# Reviewing a nanobody against an antibiotic biosynthesis monooxygenase

A helix-borne phenylalanine is the most distinctive residue of this site on an antibiotic biosynthesis monooxygenase from Eubacteriales. The binder was a 120-residue nanobody, numbered sequentially along its chain, as was the target. All structures and binding changes described here were computed, and none was checked by experiment.

Target sequence: MKAITFGILESKDGSEEALIKLIHEHMDAVKQQPGLKEGYVARAKGSPNKFLVASVWENEEAQQAAMVKLSGEPGAARNFLEMMQVLKGQPDFGNYLVESISKTPSE

Starting nanobody: EVQLVESGGGLVQPGGSLRLSCAASGFTPKVSFMAWFRQAPGKEREFVAESDISGDTNYGASVVGRFTMSRDDSKNTVYLQMNSLRAEDTAVYYCAALTPNPNNGFYAYWGQGTLVTVSS

A model of the two together, with the target as the first chain:
Amino acid sequence: MKAITFGILESKDGSEEALIKLIHEHMDAVKQQPGLKEGYVARAKGSPNKFLVASVWENEEAQQAAMVKLSGEPGAARNFLEMMQVLKGQPDFGNYLVESISKTPSE
Amino acid sequence: EVQLVESGGGLVQPGGSLRLSCAASGFTPKVSFMAWFRQAPGKEREFVAESDISGDTNYGASVVGRFTMSRDDSKNTVYLQMNSLRAEDTAVYYCAALTPNPNNGFYAYWGQGTLVTVSS
Repeated sequence: MKAITFGILESKDGSEEALIKLIHEHMDAVKQQPGLKEGYVARAKGSPNKFLVASVWENEEAQQAAMVKLSGEPGAARNFLEMMQVLKGQPDFGNYLVESISKTPSE
Repeated sequence: EVQLVESGGGLVQPGGSLRLSCAASGFTPKVSFMAWFRQAPGKEREFVAESDISGDTNYGASVVGRFTMSRDDSKNTVYLQMNSLRAEDTAVYYCAALTPNPNNGFYAYWGQGTLVTVSS
């Protein structure tokens, strides 16, 4: 069963470039974790300081192992704490189990 | 409800020592990544010390050999022992935590800070 890590991150005014840099540094660590299928970083169309971050994992076990590994690495945890300093408030981050997948009809 | 409260700041002469405390409530520091940061007036925030969930510590280059971070799990408190203090150590010191959340993610928390002034 696939799993998704999803978050909405909103920077303080004037900190959007600092935030996106820190997000990319975090994703550099995430992309090295076993079982990652794909990751997304997207900017909100109407809010230049608001970003969507998502990671799709092949299963829950891979997602959990990645979260444990990343929280224990000195550089990654420090980077995450610094990211929180440029945010307006707590990030809305969570882990989700995929209930269903809808695809366009095959061509 | 999670709180981090720093204490132990004050005025000290160069070469002196202080011990900062960070009392945690609403979570267990033993299972959390814990860190100290500092910010001097007009400067960017600087990493000081960290302790991962295994208890391993790392220090910023400007404080290594002078500062020691430790934990007291019976009091849910982390400490920063600061020795051989210098004028450049003058700053507001912040405690920070990265704690597990109910959705297998993490929350980040910051204390309000404690002022350390090193003055001759």

## D to R at position 52, N to L at position 58

The change to R52 and L58 loosened the binder's predicted hold on the target. These CDR2 mutations reversed a charge and replaced an amide with a hydrophobic group. Neither design could be placed reliably on the target, so contacts offered no explanation. The start was kept.

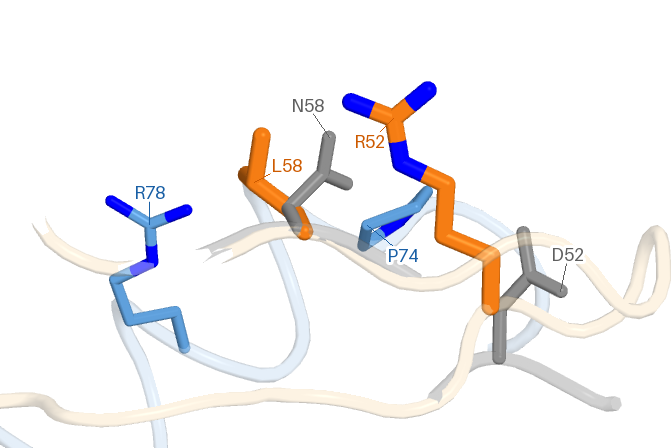
Positions 52 (D to R) and 58 (N to L), old binder overlaid on the new pose, with old side chains gray, new ones orange and target P74 and R78 blue. Only one of the repeated predictions is pictured each time, with dashes for its possible hydrogen bonds; a bond that most other predictions lack is treated as absent in the text.

## F to W at position 33, N to H at position 103

Where W33 and H103 were introduced, predicted affinity slipped. CDR1 received a larger aromatic and CDR3 an imidazole, but the binding geometry remained too uncertain to interpret. Both were dropped.

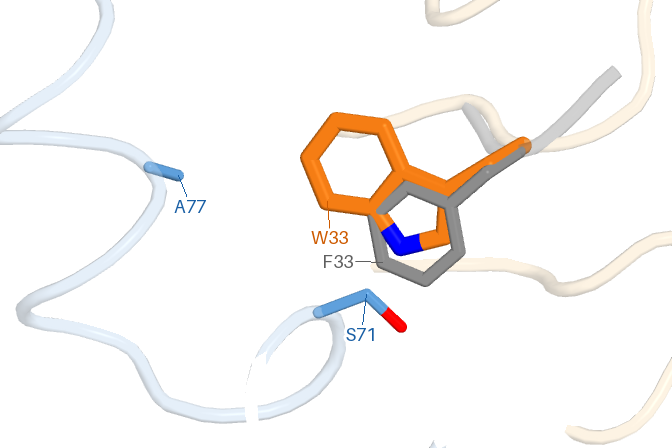
F to W at position 33 near target S71 and A77, old binder overlaid on the new pose.

## N to A at position 103, F to D at position 106

Introducing A103 and D106 appeared to impair modelled binding. CDR3 lost an amide and exchanged an aromatic ring for a negative charge. Again no dependable complex emerged, and the start remained the best design so far.

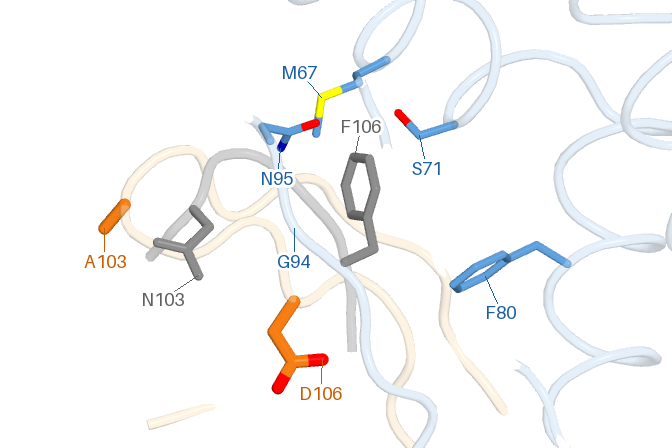
Positions 103 (N to A) and 106 (F to D), with target M67, F80 and N95.

## L to V at position 98, F to W at position 106

With V98 and W106 set against the start, the predicted advantage went to the variant, and both were carried forward. A credible complex now appeared. Binder V98 rested against target S71, A77, F80 and L81. Binder W106 lay among target M67, L70, S71, A76 and F80 and hydrogen-bonded to the M67 backbone.

Tryptophan offers a broader ring than phenylalanine and an NH donor, which plausibly suited this largely nonpolar patch, although either mutation could have driven the gain.

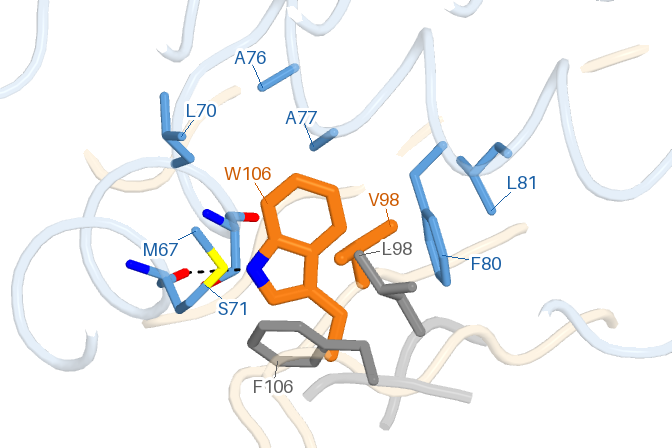
Positions 98 (L to V) and 106 (F to W), with target M67, S71, F80 and L81.

## F to V at position 33, V to N at position 98

Modelling suggested that V33 and N98 greatly loosened binding relative to the best design so far. Binder F33 had covered target P74, A77, R78 and L81, sharing A77 and L81 with binder V98. The variant had no trustworthy placement and was discarded. Shrinking one side chain while making the other polar probably undermined that hydrophobic cluster.

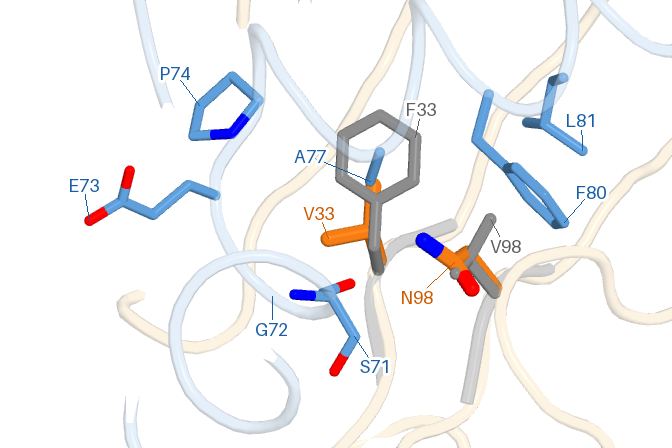
Positions 33 (F to V) and 98 (V to N), overlaid on the earlier pose, with target A77, F80 and L81.

## P to N at position 100, W to H at position 106

Engineered into the best design so far, N100 and H106 sharply weakened predicted binding and were not kept. Binder P100 had touched target V68, and binder W106 had spanned target M67 and F80. The pose became uncertain, perhaps because the more polar replacements covered these hydrophobic groups poorly.

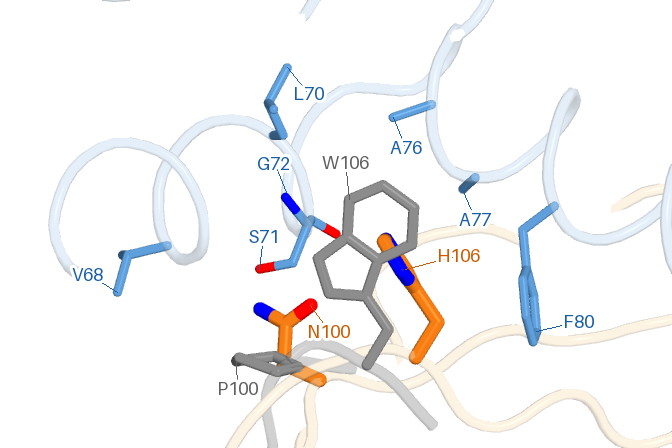
Positions 100 (P to N) and 106 (W to H), with target V68, L70 and F80.

## S to L at position 54, Y to E at position 107

The change to L54 and E107 made the predicted hold much tighter, and both were adopted. Binder position 54 had no lasting contact before or after, and position 107 only grazed target F80 in either form. Elsewhere, the backbones of binder P102 and N103 gained hydrogen bonds to target N95. The mutations may have shifted CDR3 indirectly, but their own contacts did not explain the gain.

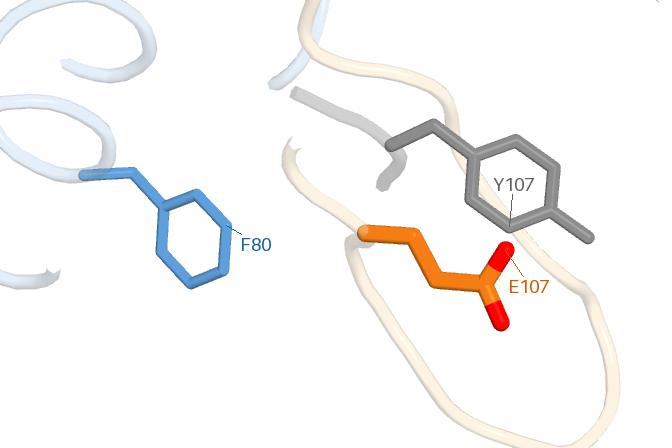
Y to E at position 107, with target F80.

## F to P at position 33, N to I at position 58

Where P33 and I58 were introduced, computed affinity fell, and neither was retained. Binder F33 had reached target G72, E73, P74, A77, R78 and L81, whereas proline met only A77. Binder I58 settled against target P74, but binder E50 shifted toward target G75 and A77 and lost its salt bridge to R78. The lost ring and charge pair probably outweighed the new contacts.

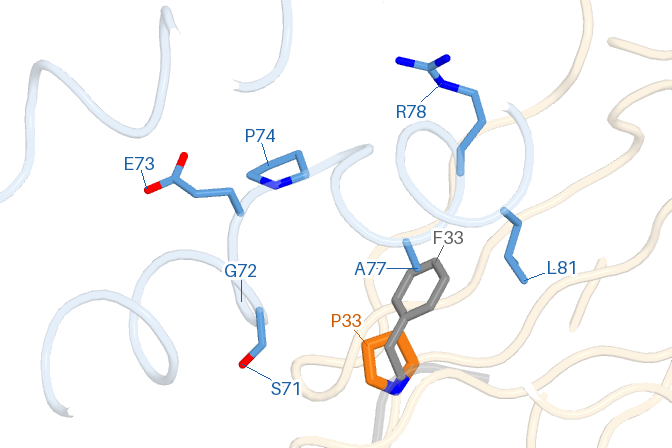
F to P at position 33, with target P74, A77, R78 and L81.

## V to L at position 98, P to L at position 102

Leucines at 98 and 102 appeared to impair predicted binding, so both were dropped. Although larger than valine, binder L98 lost target L81, and binder A108 came away from target F80. Binder L102 leaned on target Q64 and M67, keeping the backbone hydrogen bond to N95 but losing that to Q64. Compact valine may have fitted better, though the second mutation clouded this reversion.

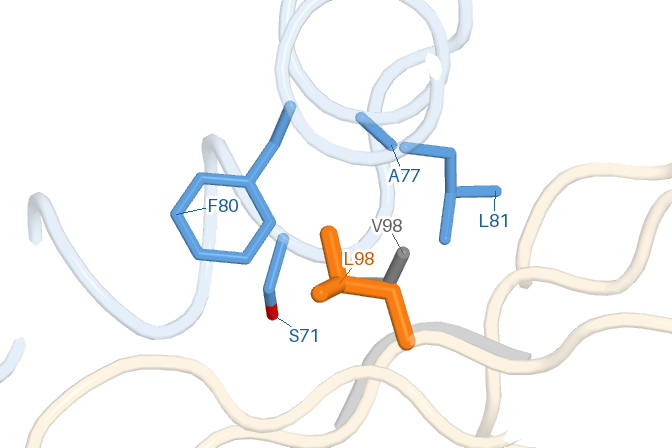
V to L at position 98, with target S71, A77, F80 and L81.

## N to R at position 101, N to Q at position 104

Against R101 and Q104, the best design so far held a large predicted advantage and stayed. Binder N101 had only brushed target M67 and N95, and arginine found no stable partner. Position 104 remained marginal. However, binder F33 lost target E73, binder P100 lost target V68, and binder P102 lost its hydrogen bond to target N95. One or both asparagines may have supported the loop's shape.

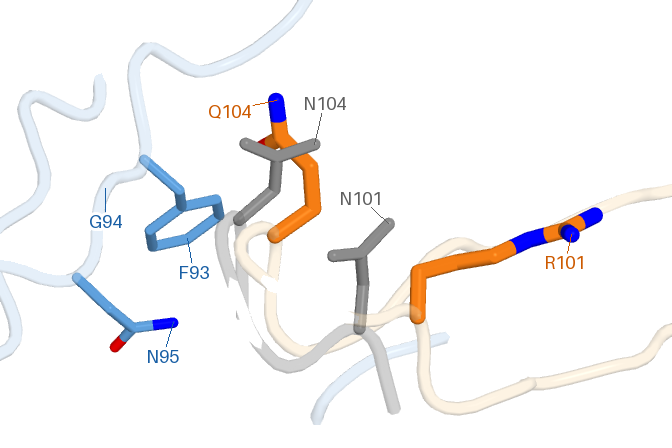
Positions 101 (N to R) and 104 (N to Q), with target F93, G94 and N95.

## F to Q at position 33, V to Y at position 98

Modelling suggested that Q33 and Y98 loosened binding severely, and the variant was set aside with its pose unresolved. Both original residues had pressed against target A77 and L81. Glutamine may have been too polar there, or tyrosine too bulky for the space valine occupied.

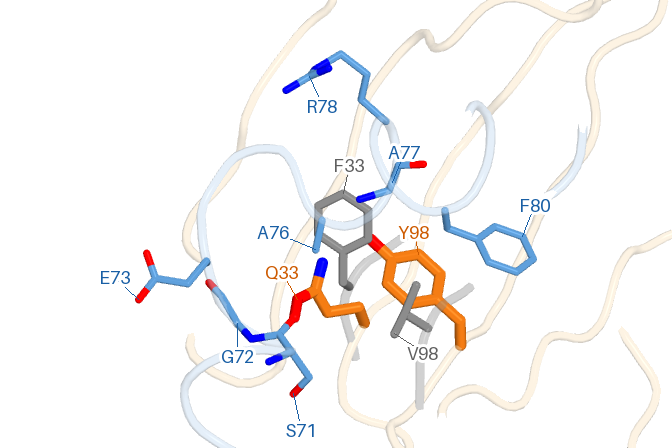
Positions 33 (F to Q) and 98 (V to Y), with target A77, R78 and F80.

## N to V at position 101, P to H at position 102

Built into the best design so far, V101 and H102 greatly weakened predicted binding and were rejected. Neither engaged the target consistently, so binder P102's backbone hydrogen bonds to target Q64 and N95 disappeared. Binder N103 also lost its bond to target N95, while binder P100 and W106 lost target S71 and H26, respectively. Such scattered losses suggested a displaced loop.

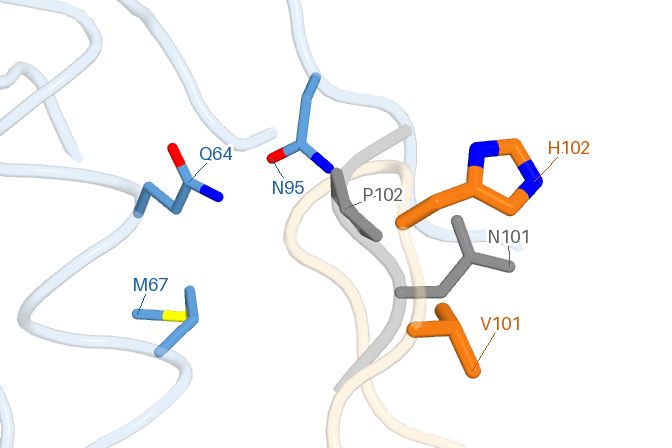
Positions 101 (N to V) and 102 (P to H), with target Q64, M67 and N95.

## P to I at position 100, G to L at position 105

The change to I100 and L105 tightened the predicted hold, and both were carried forward. Binder I100 kept target M67 and V68 but gave up S71. Binder G105 had skimmed target M67 and N95, whereas leucine lay along the strand at F93, G94 and N95, plausibly covering surface that glycine could not.

The backbones of binder N103 and N104 gained hydrogen bonds to target N95 and Q63, respectively, and N104 met target Q64. Some contacts lapsed, including binder P102's bond to Q64. Neither mutation could be credited alone.

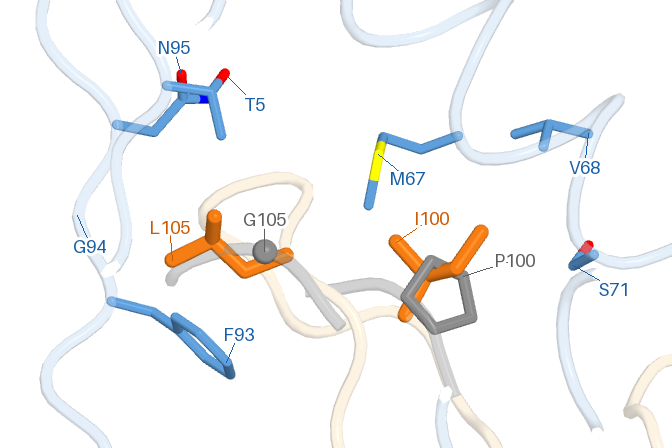
Positions 100 (P to I) and 105 (G to L), with target M67, V68, F93 and N95.

## D to H at position 52, L to N at position 105

Where H52 and N105 were introduced, predicted affinity slipped, and neither was kept. Binder H52 added target S71 to the existing G72 contact. Binder N105 hydrogen-bonded to target N95 but surrendered leucine's packing along the strand, possibly a poor trade because an amide must shed water to form such a bond.

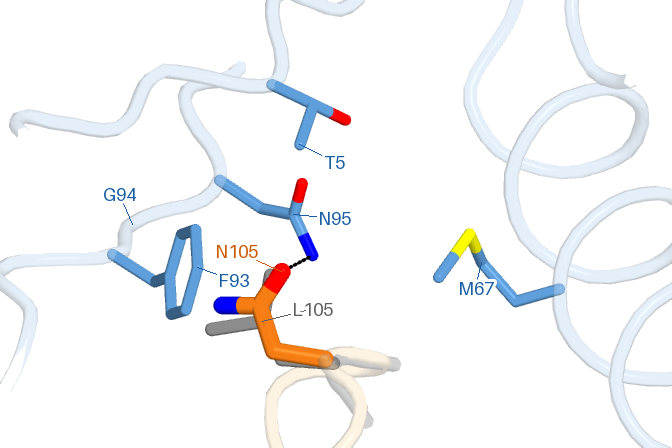
L to N at position 105, with target F93, G94 and N95.

## F to Y at position 33, N to S at position 104

Introducing Y33 and S104 appeared to leave predicted binding about the same, and the best design so far stood. Binder Y33 retained target A77, R78 and L81 and added P74, consistent with either ring serving here. Binder position 104 exchanged target Q63 and Q64 for a backbone hydrogen bond to N95. Binder W106 gained target H26 but lost packing against M67 and A77, so gains and losses may have cancelled.

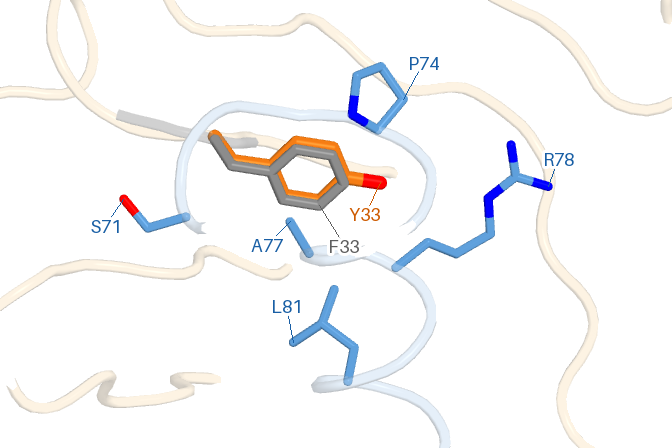
F to Y at position 33, with target P74, A77, R78 and L81.

## L to Y at position 105, W to Y at position 106

Against tyrosines at 105 and 106, the predicted advantage went heavily to the best design so far. Binder Y105 left the target strand for H26 and M67. Binder Y106 kept target L70, S71 and F80 but lost M67, A76 and A77, and its hydrogen bond moved to the S71 backbone. Binder N104 also lost target Q63 and Q64. The tyrosines apparently could not bridge strand and helices as their predecessors had.

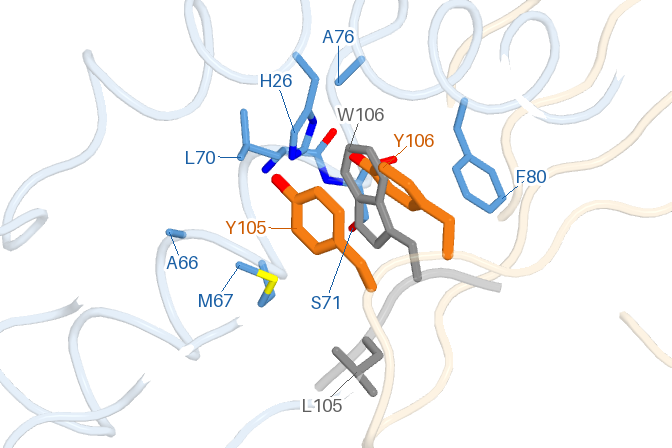
Positions 105 (L to Y) and 106 (W to Y), with target H26, M67, S71 and F80.

## The final design and what the predictions favored

The best design overall combined S to L at position 54, L to V at 98, P to I at 100, G to L at 105, F to W at 106 and Y to E at 107. Its predicted binding was far better than the start's, and its interface was modelled with confidence.

Final nanobody: EVQLVESGGGLVQPGGSLRLSCAASGFTPKVSFMAWFRQAPGKEREFVAESDILGDTNYGASVVGRFTMSRDDSKNTVYLQMNSLRAEDTAVYYCAAVTINPNNLWEAYWGQGTLVTVSS

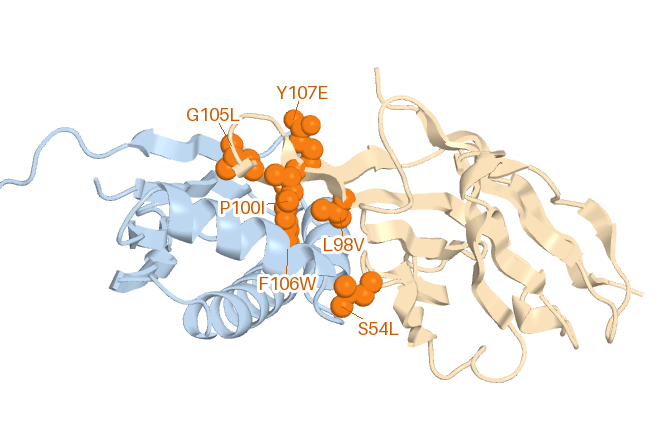
The whole final complex, target pale blue and binder pale orange, with side chains that differ from the start as orange spheres.

The predictions favored a hydrophobic CDR3 face: tryptophan at 106 between target M67 and F80, compact valine at 98 against target A77, F80 and L81, isoleucine at 100 over target M67 and V68, and leucine at 105 along the target strand. In CDR1, they favored phenylalanine or tyrosine at 33. Because mutations came in pairs, each preference remained an inference.

Around this core, binder E50 formed a salt bridge with target R78 and binder R45 hydrogen-bonded to target Q85. Binder F47 lay against target R78, and binder F37, A96 and W110 against target L81. None of these was varied. Binder L54 and E107 were favored together despite making little contact.

The predictions argued against variants with nonaromatic residues at 33, larger or polar ones at 98, asparagine or tyrosine at 105, or histidine or tyrosine in place of W106. They also favored leaving binder N101 and P102 alone, probably because residues that hardly touch the target can still position those that do.